The target is an HTH hxlR-type domain-containing protein from Bacillota.

Target sequence: MAESNKKTFYCNVELSLDIIGGKWKPLIIHHIGGAGVIRYGQLKRKIPNINERVLSRQLRELEEANLIQRKIYDEVPPRVEYSLIGMGKTLVPILNELGSWGAEYNQTYQHGEVDFENEYTE

Starting binder sequence: QEIDYSEEELQDIADDMYDYFYYKTKSTDLDEFKEYLEKYFKELKERGMSEESLDELFEKAKKVFKERQ

Modelled complex:
């Protein structure tokens, strides 16, 4: 049964990259998952090379994809928090495995340096 | 009586004020955003935020508004 209004993908990797691919979405999911609950500014400080417009757009796209939720607290001043939901949570072990592969690659080929300060929340 | 807010705290407040404003209104009108801020600023001042922190918060919130467009 053909889905005339839907994209066609030629493998599941391609499908996955359409949902969470690119430079920023895996990093955003990784850091939200590591923190559990995080505010916009806290997240931006964990990804210092992302600009405001891009981060805002990526978060909206991840929310539209049902991978994160935005919790809004109507207090003074207002507070907004992000967290993983549903299938967004299932990406955590997948991204951890991707990180493990990257670490092994780097041990073999010395591609770069990893600053783990941004991996931990205080 | 006055509460000193760090630059980081004020930035987080500014970011969240914009997120809340946009979630509620979907507005891209800076004057509407400024009116929204002024309502909160009256309450924050009553709760002890200094005039200096309020001025800094206002400037940070305007910058957030512009940068996220």
């Amino acid at each position: 049964m053909a889905e005339s209004n839907k994209k066609t993908f030629y493998c599941n990797v391609e499908l996955s990259l359409d949902i969470i691919g690119g430079k920023w979405k895996p990093l955003i999911i990784h850091h939200i998952g590591g923190a559990g609950v995080i505010r916009y500014g806290q997240l931006k400080r964990k990804i210092p090379n992302i600009n405001e417009r891009v981060l805002s757009r990526q978060l909206r796209e991840l929310e539209e994809a049902n991978l994160i939720q935005r919790k809004i607290y109507d207090e003074v001043p207002p507070r907004v928090e992000y967290s993983l939901i549903g299938m967004g949570k299932t990406l955590v072990p997948i991204l951890n495995e991707l990180g493990s592969w990257g670490a092994e690659y780097n041990q073999t080929y010395q591609h770069g340096e990893v600053d783990f300060e941004n991996e931990y929340t205080e | 009586q006055e509460i000193d807010y760090s630059e980081e705290e004020l930035q987080d407040i500014a970011d969240d004020m914009y997120d809340y404003f946009y979630y509620k209104t979907k507005s891209t009108d800076l004057d509407e955003f400024k009116e929204y801020l002024e309502k909160y600023f009256k309450e924050l001042k009553e709760r002890g935020m200094s005039e200096e922190s309020l001025d800094e918060l206002f400037e940070k919130a305007k910058k957030v508004f512009k940068e996220r467009q």

Nothing here comes from an experiment: every structure and every effect on binding is a model's prediction.

Are D16Y and D19V together, in the binder's first helix, good or bad for binding? Very bad, by prediction. Binder D16 forms a salt bridge with target R39, lies against R79 and V80, and hydrogen-bonds to the V80 backbone, while binder D19 touches V80 and hydrogen-bonds to target Y82. With both carboxylates gone, the model cannot place the binder reliably. Losing these polar anchors is a likely cause, though we cannot divide the blame. The starting design remains the parent sequence, the one each new round builds on.

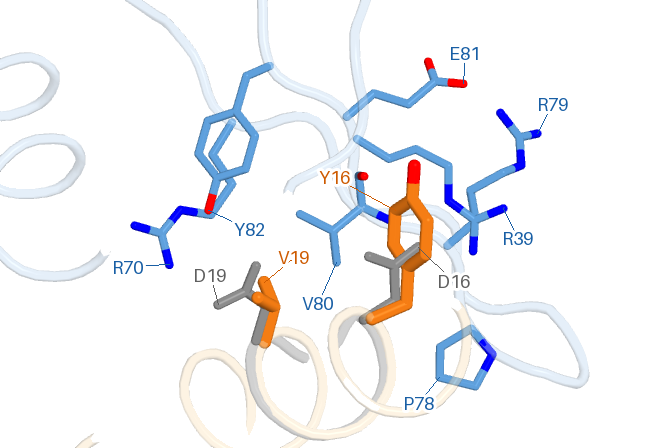
D16Y and D19V, laid onto the parent's pose near target R39, V80 and Y82, with old side chains in gray, new ones in orange and target residues in blue. These views use one predicted model apiece and draw its polar contacts as dashes; the text goes by what most predictions agree on, which may be fewer bonds.

How would Y22L with Y23A, further along that helix, change the interaction with the target? It likely wouldn't change it. Binder Y22 only grazes target R60, and leucine there finds no lasting partner. Binder Y23 rests on target I72, which alanine still reaches. Neither aromatic ring seems essential, but with no gain we keep the parent sequence.

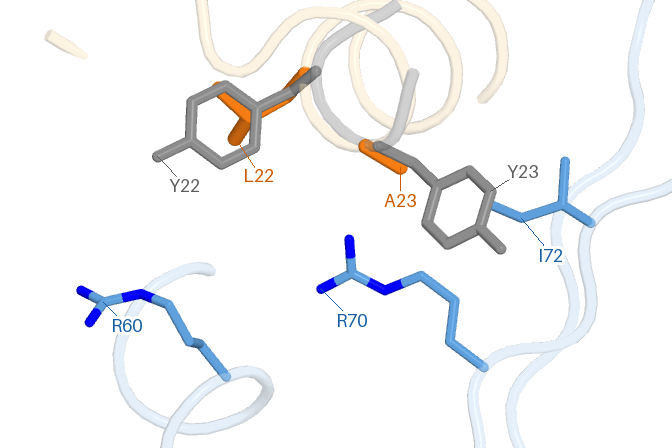
Y22L and Y23A beside target R60, R70 and I72.

What would you expect D12N and D15G to do to the strength of binding? Probably weaken it severely. In the first helix, binder D12 pairs with target R45, and binder D15 sits against target Y40, close to the like charge of E52. The variant has no dependable docking position. Asparagine cannot form a salt bridge, and glycine both removes a side chain and tends to loosen a helix, so either could be responsible. We keep neither.

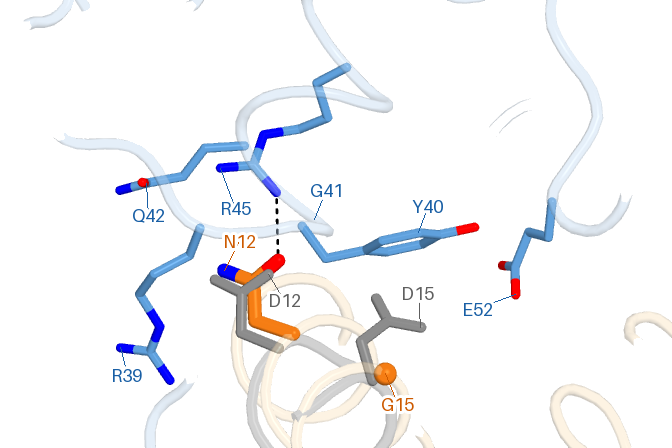
D12N and D15G near target Y40, R45 and E52.

Is the variant with D16Q and R47Q a gain or a loss for binding, in your view? A loss, as modelled. Binder Q16 still touches target V80 and hydrogen-bonds to its backbone, but loses the R79 contact and the salt bridge to R39, which binder D12 picks up. In the second helix, Q47 preserves the arginine's hydrogen bond to the backbone of target V76 but stops packing against that residue. The hydrogen bonds survive, so the lost charges or packing may explain the decline. Both mutations are dropped.

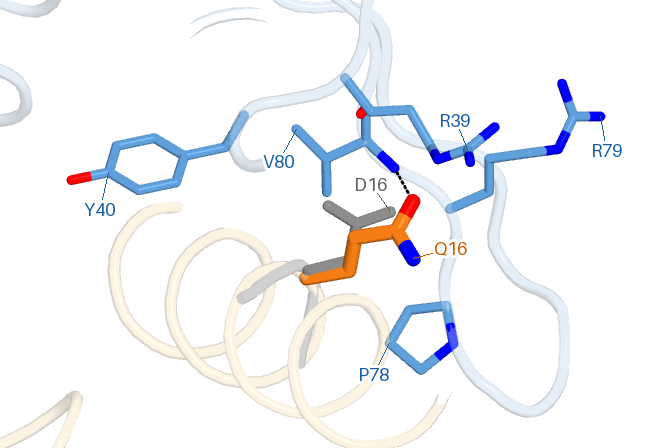
D16Q beside target R39, R79 and V80.

Can you tell me how binding shifts, if at all, with R68M in the third helix? The prediction shifts downward. Binder R68 lies against target Y40 and S56 and makes a salt bridge with E52. Methionine touches Y40 and E52 but offers no charge, and binder D15 and E67 lose their contacts with E52. This single mutation suggests that the site wants a polar, charged tip as well as a long side chain. Arginine stays.

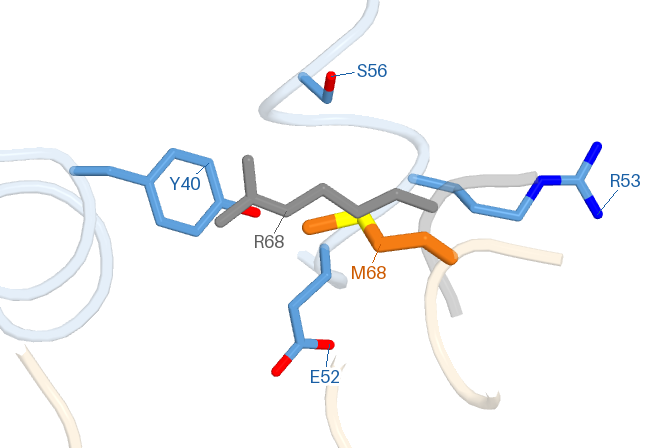
R68M among target Y40, E52, R53 and S56.

Tighter or looser binding after D12R? Much looser, the model predicts. The binder aspartate that paired with target R45 becomes a positive residue in a neighborhood that also holds target R39, and no trustworthy complex emerges. Repulsion in place of attraction is the natural reading. With no second mutation to confuse matters, we have direct evidence against arginine here, and D12 stays.

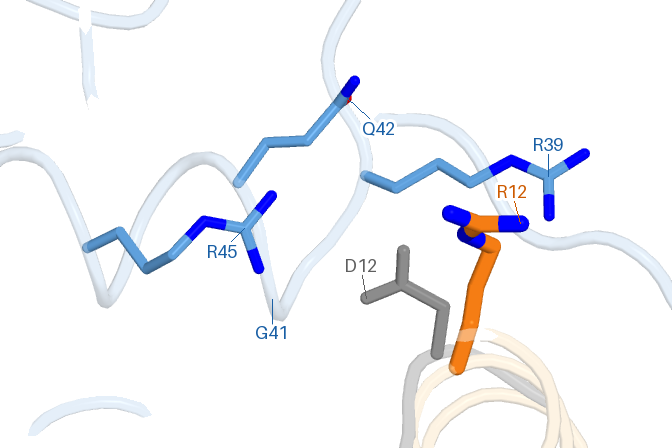
D12R near target R39, Q42 and R45.

Are D16V and R68W good or bad for binding? The forecast is very bad. Valine cannot reproduce binder D16's salt bridge to target R39 or its side-chain hydrogen bond to V80, and tryptophan puts a bulky, neutral ring where binder R68 met target E52. The binding position becomes too uncertain for us to read new contacts. Two charge pairs are removed at once, which plausibly explains the result, and the parent sequence stands.

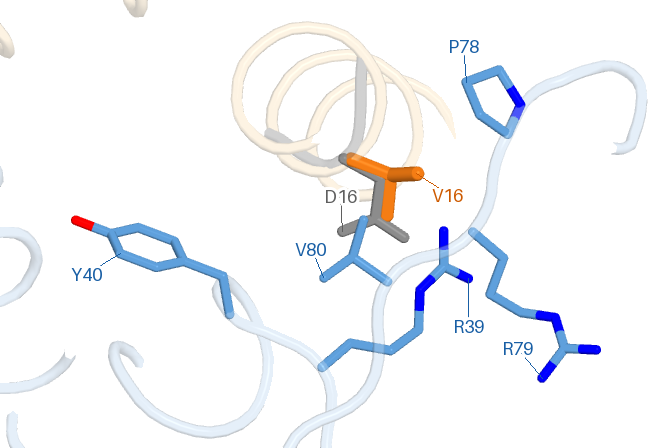
D16V, laid onto the parent's pose beside target R39, R79 and V80.

How would E8P with M17F, both in the first helix, change the interaction? It is predicted to weaken it. Binder E8 packs against target R45 and forms a salt bridge with it, whereas proline makes no persistent contact. Phenylalanine extends binder M17's contact with target P78 to P77 as well. The lost charge pair may outweigh the added packing, or the ring may itself fit poorly. Neither is carried forward.

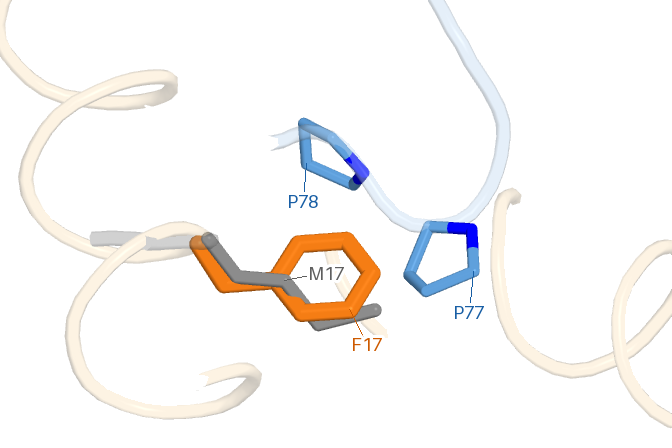
M17F against target P77 and P78.

What do you expect Y18H to do to binding strength, if anything? Probably nothing. Position 18 lies in the binder's first helix among residues that meet the target, yet neither tyrosine nor histidine holds a contact there. Being next to the interface in sequence does not put a side chain in it. The parent sequence is unchanged.

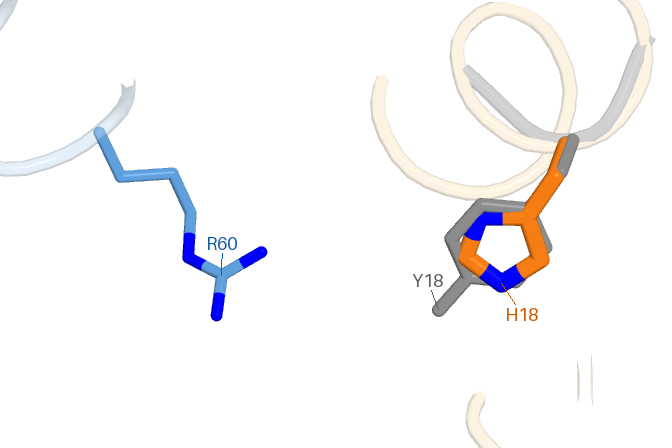
Y18H, with target R60 nearby.

Would you call Y40Q, in the binder's second helix, a gain or a loss for binding? A predicted gain. Binder Y40 packs against V76 and P78 in a target loop. Glutamine touches only V76, and binder R47 also stops packing on V76, so the contacts do not explain the improvement. Perhaps a slimmer, more flexible side chain lets the loop settle more comfortably. Y40Q joins the parent sequence.

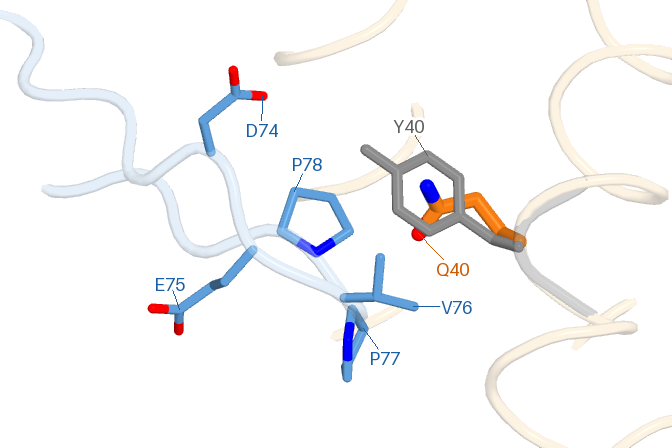
Binder Y40Q beside target V76, P77 and P78.

How does binding shift with D16K and Y22E? Sharply downward, in the model. Binder K16 faces target R39 with a like charge and touches P78, giving up the aspartate's hold on V80. Binder D12 switches its salt bridge from target R45 to R39, while binder E8 loses its packing on R45 and L44 its packing on P77. Position 22 trades contact with target R60 for a salt bridge to R70, and binder D19 and Y23 make new R70 contacts too. These do not compensate, probably because the charge reversal disturbs the whole first helix's fit. We discard the pair.

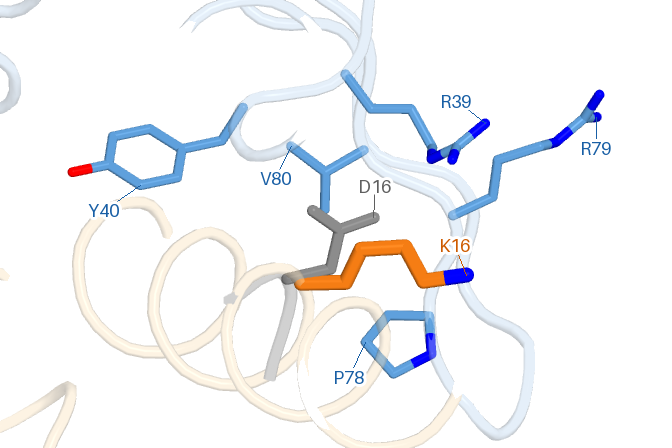
D16K near target R39, P78 and V80.

Tighter or looser after K42R? Neither, really, as computed. This position in the binder's second helix has no regular contact with the target as lysine or as arginine, and the swap preserves the charge. There is little for the target to notice, so K42 remains.

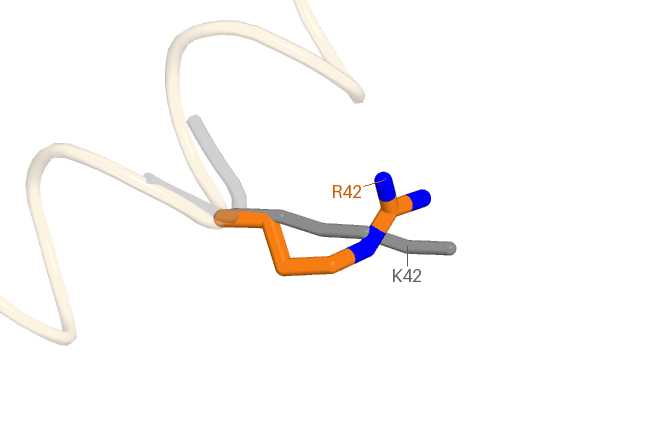
Binder K42R, with no target residue close enough to be drawn.

Is E8R combined with D19P good or bad for binding? Bad, says the prediction. Binder R8 still touches target R45, but now sets positive against positive. In the current parent sequence, binder D19 forms a salt bridge with target R70 and a hydrogen bond with Y82; proline loses both and keeps only the V80 contact. Proline can also distort a helix. Either mutation could do harm, and a new contact between binder R68 and target S56 does not rescue them. Both are set aside.

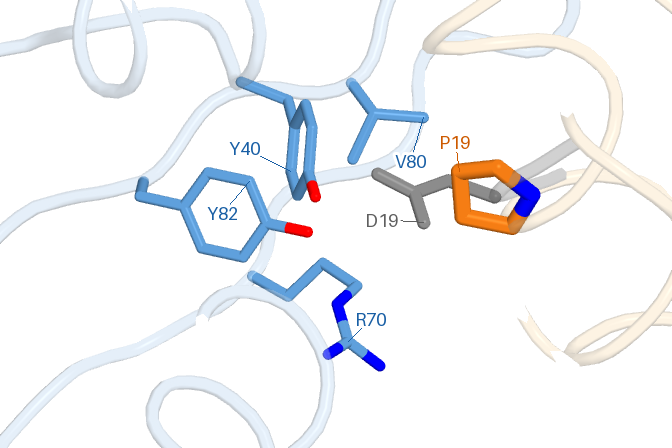
D19P beside target R70, V80 and Y82.

How would M17L with E43K change the interaction? We should expect it to weaken. Binder L17 touches target P78 just as methionine did, and K43 in the second helix touches target V76 just as glutamate did. Binder Q40 loses its packing on V76 while R47 regains its own. Such small rearrangements offer no clear explanation, and we retain M17 and E43.

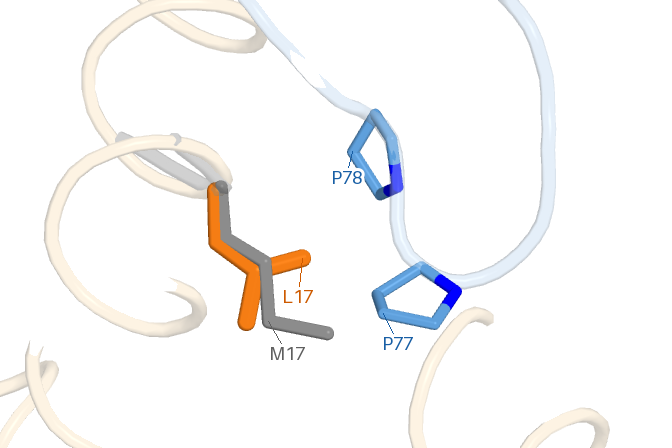
M17L next to target P77 and P78.

What would you expect if M17L is paired with R68M? Probably much weaker binding. Binder L17 again keeps the target P78 contact. Binder M68 touches target Y40, E52 and S56, but the salt bridge to E52 disappears, as does binder E67's packing there. R68M was already unfavorable alone, and the larger drop hints that leucine adds a cost, although the parent sequence now differs. Neither is kept.

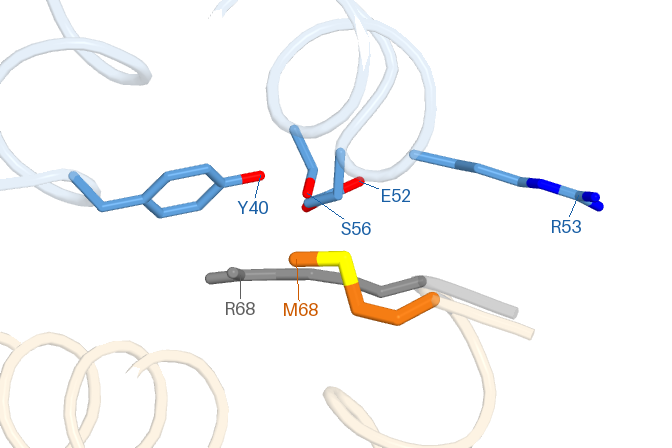
R68M near target Y40, E52 and S56.

Are E8Q and L44W a gain or a loss for binding? Seemingly a heavy loss, going by the model. Binder Q8 touches target R45 without a salt bridge. In the second helix, tryptophan widens binder L44's contact with target V76 and P77 to include P78. Meanwhile binder Q40 and E43 lose touch with V76, and R47 exchanges its hydrogen bond to that backbone for simple packing. The big ring may be crowding its neighbors off the loop, on top of the lost charge at position 8. The parent sequence stays.

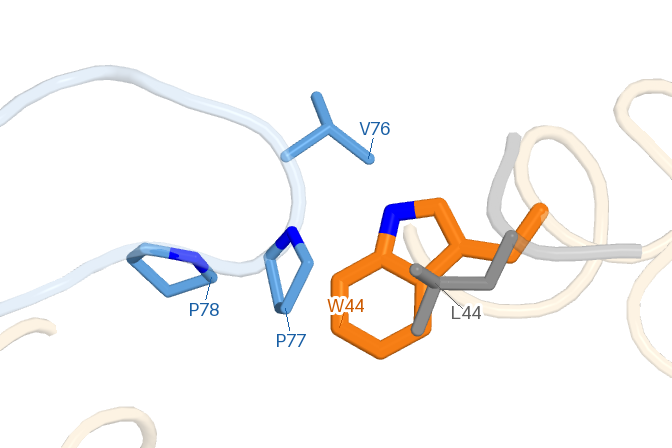
L44W against target V76, P77 and P78.

How does binding shift, if at all, with D15Y and E67N? It is predicted to shift upward. Binder D15 and E67, from the first and third helices, both place negative charge near target E52. Y15 keeps the contact with target Y40, adds packing on G41 and E52, and hydrogen-bonds to E52. N67 still touches E52, and its backbone hydrogen-bonds to that of target R53. Binder Y23 gains contact with target R70, while binder R68 loses its E52 salt bridge and hydrogen-bonds to S56, so that bridge is apparently dispensable here. Relieved repulsion and better packing probably help, though neither mutation can take the credit alone. Both are kept.

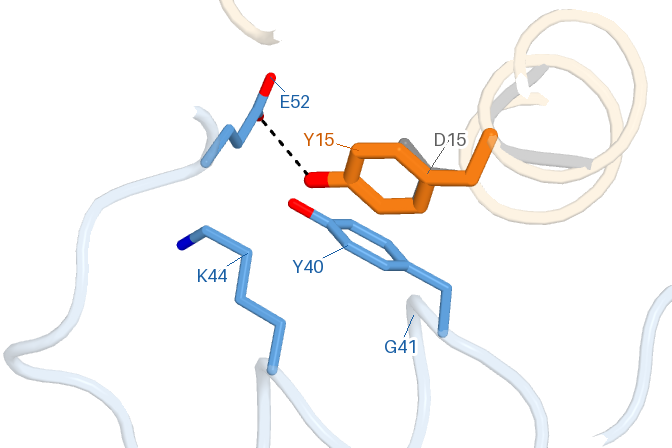
D15Y beside target Y40, G41 and E52.

The best design overall carries D15Y, Y40Q and E67N. It has a confidently modelled interface and is predicted to bind far better than the starting design.

Final binder sequence: QEIDYSEEELQDIAYDMYDYFYYKTKSTDLDEFKEYLEKQFKELKERGMSEESLDELFEKAKKVFKNRQ

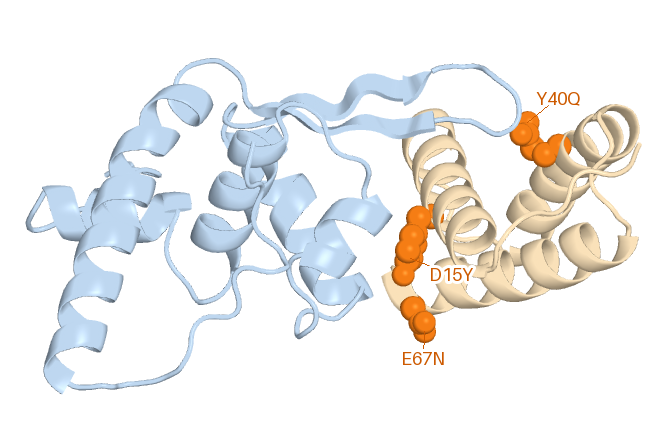
The final complex, with the target in pale blue, the binder in pale orange and the side chains that differ from the start as orange spheres.

So what does this target want from a binder? The predictions favor acidic side chains along the first helix: E8 and D12 facing target R45, D16 meeting R39 and the V80 backbone, and D19 meeting R70 and Y82. Only position 12 was tested alone, but every variant that replaced one of these acids fared worse. Near target E52, they favor neutral residues able to hydrogen-bond, Y15 and N67, alongside the long, charged R68.

Around the target's V76 to P78 loop, the predictions favor moderate bulk: binder I13, M17 and L44 for packing, glutamine over tyrosine at 40, and E43 and R47 beside V76. Binder Y20, never varied, packs on target I72 and P78 and hydrogen-bonds to D74, while binder positions 18, 22, 23 and 42 appear more forgiving. The modelled outcomes argue against positive charges facing the target's arginines, hydrophobic replacements for R68 and, less certainly, glycine or proline in the first helix or tryptophan against the loop.